Nanobody variants against ubiquitin-like protein 5

The nanobody covers a helix of its target, ubiquitin-like protein 5 from Protostomia, along with the loop that follows it and part of a neighbouring strand. This surface offers exposed backbone and small side chains, bordered by lysines and arginines. All structures and changes in binding described here come from computation rather than experiment.

Target sequence: MLEITCNDRLGKKVRVKCNPDDTIGDLKKLIAAQTGTRYDKIVLKKWYTIYKDNIKLADYEIHDGMNIELYYQ

Starting nanobody: DVQLVESGGGLVQPGGSLRLSCAASGFTISSYNMGWFRQAPGKEREFIGSILKELNEIFYAVSEKGRFTISRDNSKNTLYLQMNSLRPEDTAVYYCAAWDQYGTSPGYKYWGQGTLVTVSS

Residues are numbered sequentially along each chain, not by an antibody scheme. At the start, the binder's CDR2 loop lies against the target helix around K29 and A33, while CDR3 follows the target from T35 to R38. Each trial mutates the running best, initially this starting nanobody, and is compared with it.

Trial 1. Q101E and Y108H alter CDR3. Binder Q101 grazes target R38, while binder Y108 hydrogen-bonds to the backbone of target A33 and rests against T35 and G36. Predicted affinity decreases. The variant cannot be placed reliably on the target. Histidine may be too short to make the tyrosine's bond, but the two mutations cannot be judged separately.

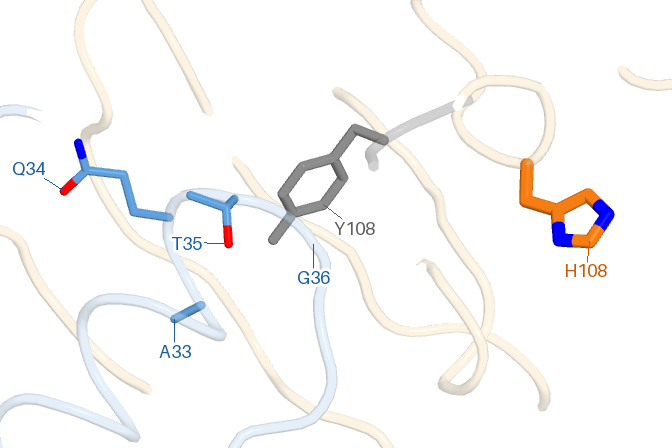
Y108H overlaid on the earlier pose, with the old side chain gray, the new one orange and target A33 to G36 blue. Only one of the repeated predictions is pictured each time, with dashes for its possible hydrogen bonds; some don't hold up in repeat predictions, and the text doesn't count them.

Trial 2. S50G, L52F and Y108I change three binder residues that meet target A33: S50 and Y108 bond to its backbone, and L52 leans against it. The variant is a poorer predicted binder. No dependable pose emerges, plausibly because two hydrogen-bonding hydroxyls disappear at once.

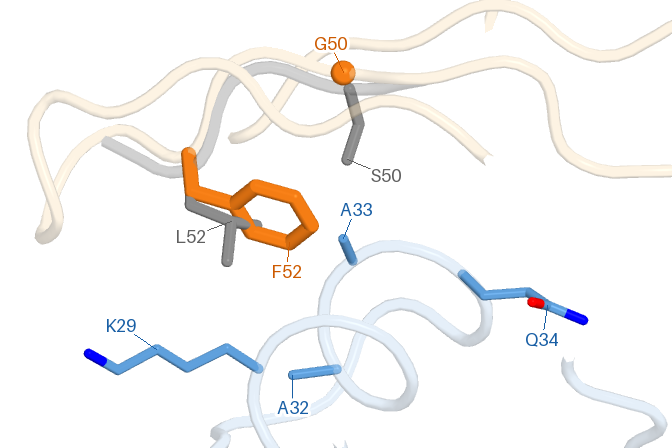
L52F and S50G overlaid on the earlier pose, near target K29 and A32 to Q34.

Trial 3. W99E replaces a CDR3 tryptophan that bonds to the backbone of target G36 and lies across G36, T37 and R38. Predicted affinity increases, making this the running best. E99 only brushes target G36, and binder G107 loses its backbone bond to that residue. In exchange, binder N33 bonds to the backbone of target T37, binder S50 settles against target A33, and binder E54 forms a salt bridge with target R38. Removing the bulky indole may let these neighbours fit better.

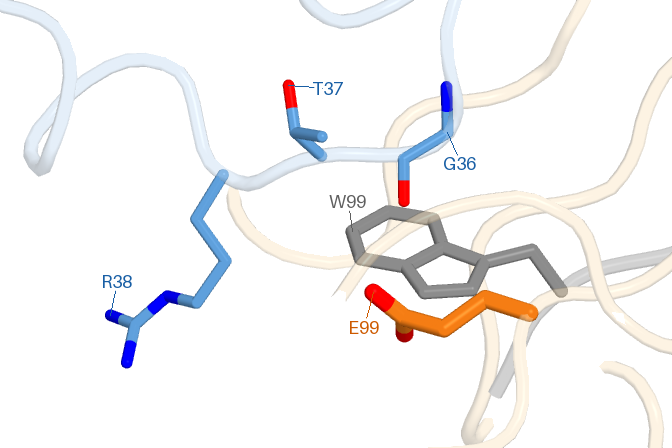
W99E beside target G36, T37 and R38.

Trial 4. F59W, E99Y and P106S come together. Binder F59 contacts target K29 and A33, E99 skims target G36, and P106 sits on target T37. The result is a better predicted binder, and all three mutations are carried forward. W59 lies against target D26 and K29, Y99 bonds to the backbones of target A32 and T37, and S106 makes little contact. Binder E57 gains a salt bridge to target K29 and G107 regains its bond, while the binder's N33 bond, its E54 bridge and an L52 contact with target A32 disappear. Tyrosine's link between helix and loop may help, though no mutation is isolated.

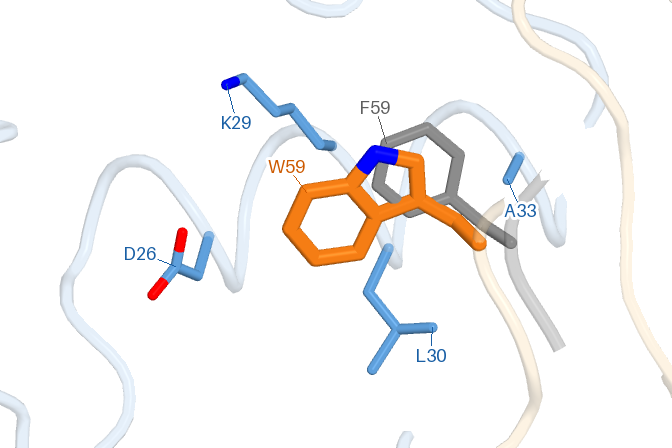
F59W with target D26, K29, L30 and A33.

Trial 5. L52I and Y108L affect binder L52, which touches target A33, and binder Y108, which bonds to that residue's backbone and covers target A33, T35 and G36. Predicted affinity decreases sharply. There is no trustworthy pose to inspect. Leucine cannot supply the tyrosine's hydrogen bond, a likely cost, but isoleucine's different branching could also matter.

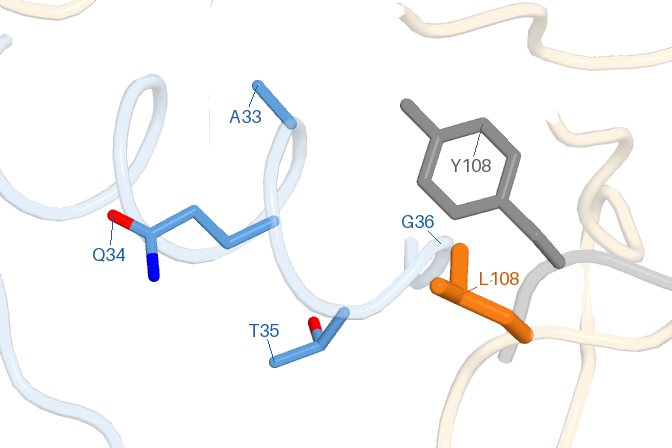
Y108L beside target A33 to G36.

Trial 6. Y108H, now alone, replaces the tyrosine that spans target A33, T35 and G36. This is a much poorer predicted binder. H108 hardly reaches target T35 and G36, the bond to A33 is gone, and the nanobody shifts. Despite new packing by binder L52 and Y99, the E57 salt bridge and the hydrogen bonds from Y99 are lost. Y108 therefore seems to hold the wider interface in register.

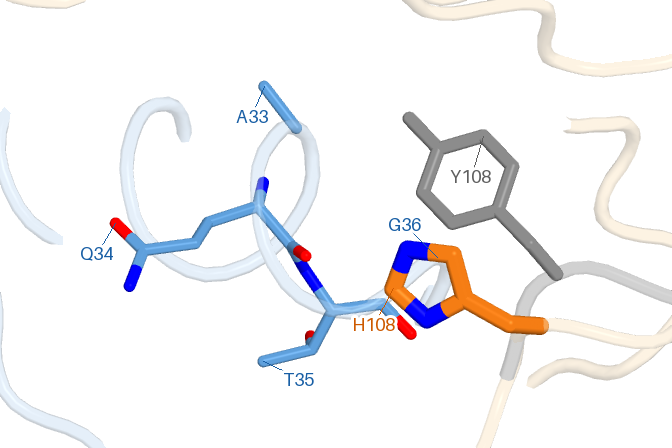
Y108H with target A33, Q34, T35 and G36.

Trial 7. E57D shortens the CDR2 glutamate that pairs with target K29, keeping its charge. A large decrease in predicted affinity follows. The variant's placement is uncertain, so contacts cannot explain the result. Aspartate, one methylene shorter, may fail to reach the lysine.

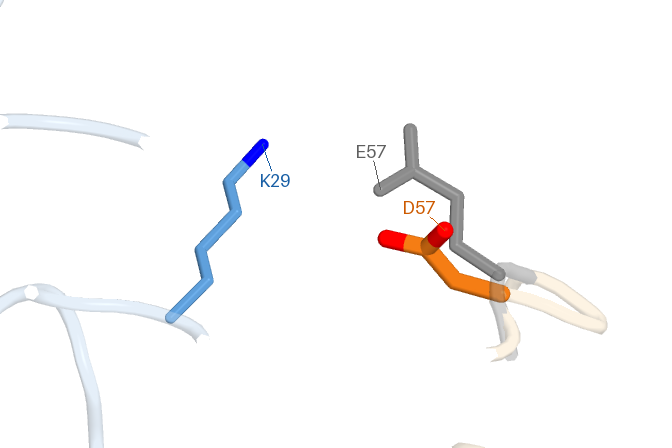
E57D and target K29.

Trial 8. G107T adds a side chain to the CDR3 glycine whose backbone bonds to that of target G36. The variant is a far poorer predicted binder, with no well-defined pose. A branched threonine probably obstructs the close approach of the two backbones, or disfavours a loop shape that glycine allows.

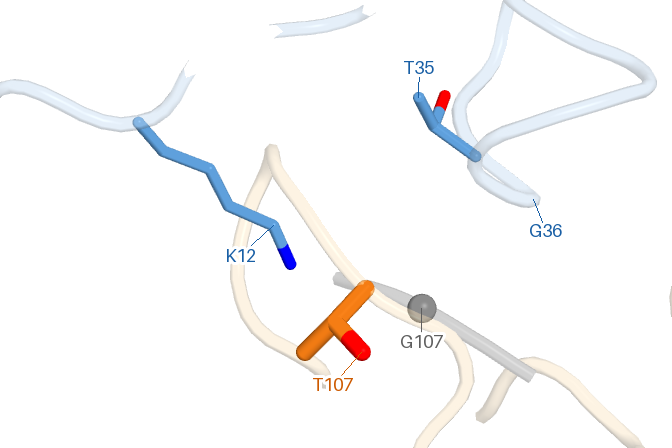
G107T near target K12, T35 and G36.

Trial 9. E57R reverses the charge of the binder residue paired with target K29. Predicted affinity decreases greatly. In a shifted pose, R57 pairs with target D22 and touches L30, binder E54 takes over target K29, and binder L55 meets target D26 and L30. Meanwhile, binder E44 loses its salt bridge to target R15, and target A33 loses both its contact with binder F47 and its bond from S50. The new charge pairs apparently cannot make up for the disturbed fit on the helix.

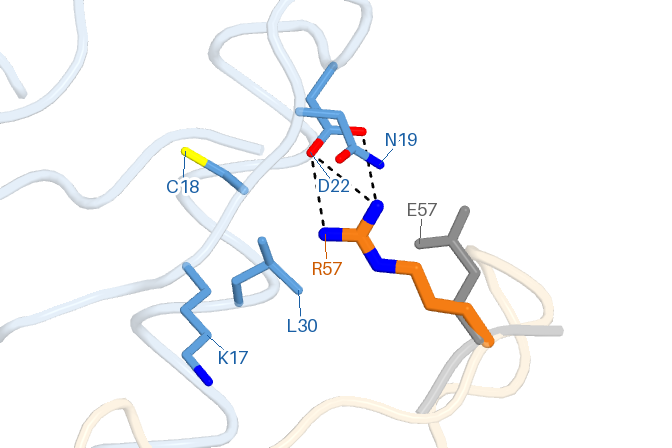
E57R with the old binder overlaid on the new pose, near target K17 to N19, D22 and L30.

Trial 10. S50R and Y99Q replace the binder serine that bonds to and nestles against target A33, and the tyrosine that bonds to target A32 and T37. Together they give a much poorer predicted binder. No convincing complex is found. Arginine may be too large for the serine's space, and glutamine may not reach as far as tyrosine.

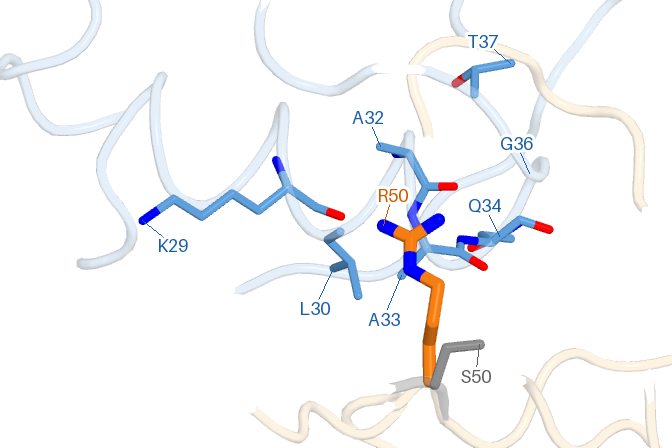
S50R overlaid on the earlier pose, with target residues including K29, A33 and Q34.

Trial 11. L55F and Y108R change binder L55, which lies against target K29 and Y39, and binder Y108, which meets target A33, T35 and G36. Predicted affinity decreases steeply, and the pose is unresolved. Arginine is probably a poor substitute for a ring lying along backbone, although the larger side chain at binder position 55 may contribute.

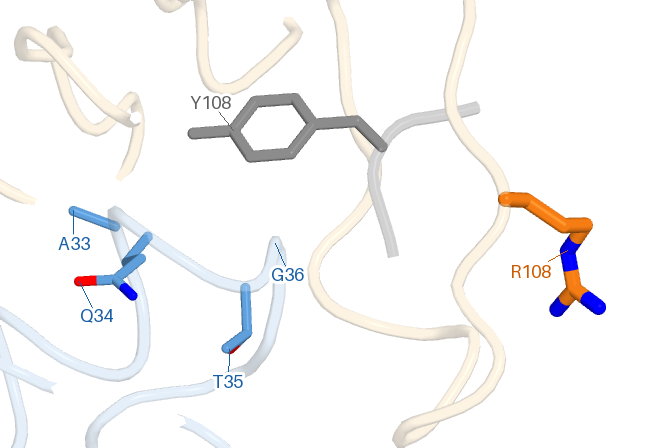
Y108R overlaid on the earlier pose, beside target A33 to G36.

Trial 12. W59N, Y99F and Y102E alter three binder aromatics. W59 touches target D26 and K29, Y99 bonds to target A32 and T37, and Y102 rests on target R38. The combination is a far poorer predicted binder. Its contacts cannot be assigned with confidence. Losing the Y99 hydroxyl, the packing of the other two rings, or both could be responsible.

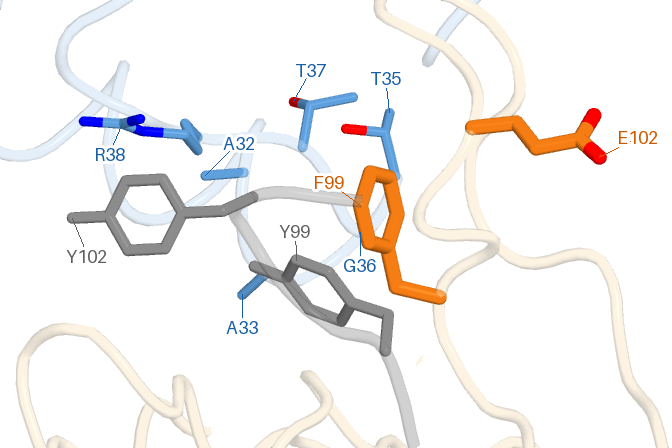
Y99F and Y102E near target A32, A33 and T35 to R38.

Trial 13. S50D, L52I and L55I all fall in CDR2, where S50 and L52 meet target A33 and L55 meets target K29 and Y39. There is a large decrease in predicted affinity, and no reliable pose. One possible cause is aspartate, which normally cannot donate a hydrogen bond and would put a negative charge near backbone carbonyls. The isoleucines may also fit badly.

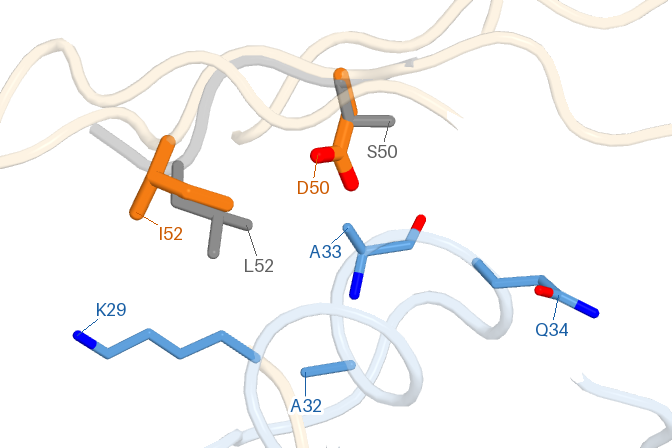
L52I and S50D overlaid on the earlier pose, near target K29 and A32 to Q34.

Trial 14. W59I and T104M replace the binder tryptophan lying on target D26 and K29, and a CDR3 threonine with no consistent target contact. Predicted affinity increases, and both mutations join the running best. I59 fits against target K29, L30 and A33, while M104 still makes no lasting contact. A compact hydrophobic side chain may suit this helix face better, though an indirect effect of M104 cannot be excluded.

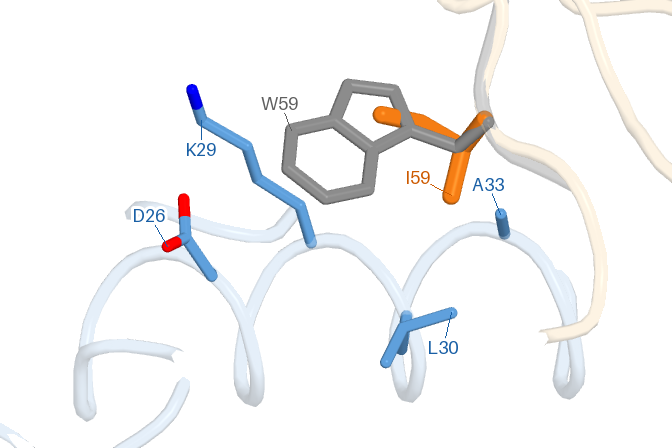
W59I with target D26, K29, L30 and A33.

Trial 15. Y108F removes only the hydroxyl through which the binder tyrosine bonds to the backbone of target A33. The variant is a poorer predicted binder. F108 lies along target Q34 to G36 and makes a backbone bond with T35, and binder N33 gains bonds to target G36 and T37. However, binder Y99 loses its hydrogen bonds, and G107 loses its bond to target G36. The hydroxyl thus appears to add something that the ring alone cannot.

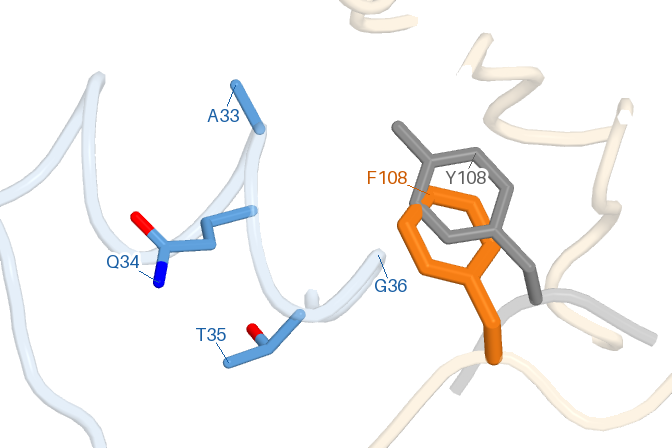
Y108F beside target A33 to G36.

Trial 16. G107N replaces the binder glycine whose backbone now bonds to both target T35 and G36. Predicted affinity decreases. N107 makes only glancing contact with those residues, although binder V62 gains a contact with target L30. As with threonine, a side chain here probably keeps the backbones apart.

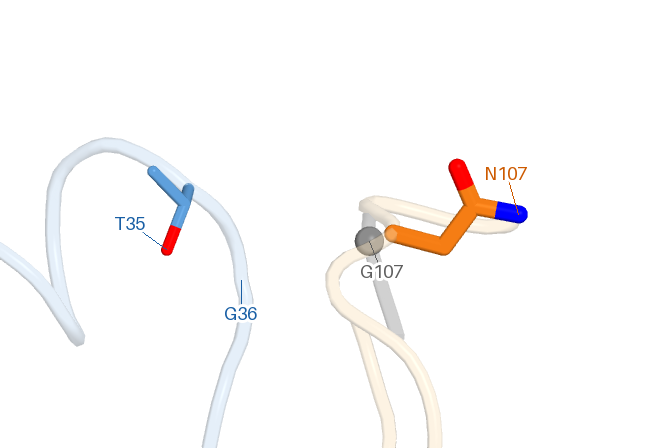
G107N with target T35 and G36.

The best design overall comes from trial 14 and is a far better predicted binder than the start, with a confidently modelled interface. Its net mutations are F59I, W99Y, T104M and P106S.

Final nanobody: DVQLVESGGGLVQPGGSLRLSCAASGFTISSYNMGWFRQAPGKEREFIGSILKELNEIIYAVSEKGRFTISRDNSKNTLYLQMNSLRPEDTAVYYCAAYDQYGMSSGYKYWGQGTLVTVSS

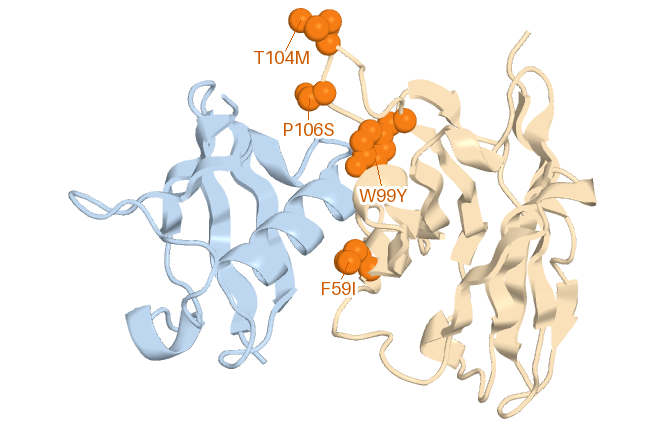
The whole final complex, with the target pale blue, the binder pale orange and side chains that differ from the start as orange spheres.

The predictions favour a binder that hydrogen-bonds to the target's exposed backbone from A32 to T37. On the binder, that means tyrosine at 108 and glycine at 107, both supported by single mutations, plus tyrosine at 99 and a small serine at 50, whose support comes from combined ones. Hydrophobic binder residues F47, L52, L55 and I59 cover the helix, with V62 against target M1, K17 and C18. At the edges, binder glutamates 57 and 44 pair with target K29 and R15 respectively.

The same predictions argue against shortening binder E57 or reversing its charge, adding a side chain at 107, or replacing Y108, even with phenylalanine. Tryptophan at 99 is also disfavoured, as are, less certainly, large or charged residues at 50.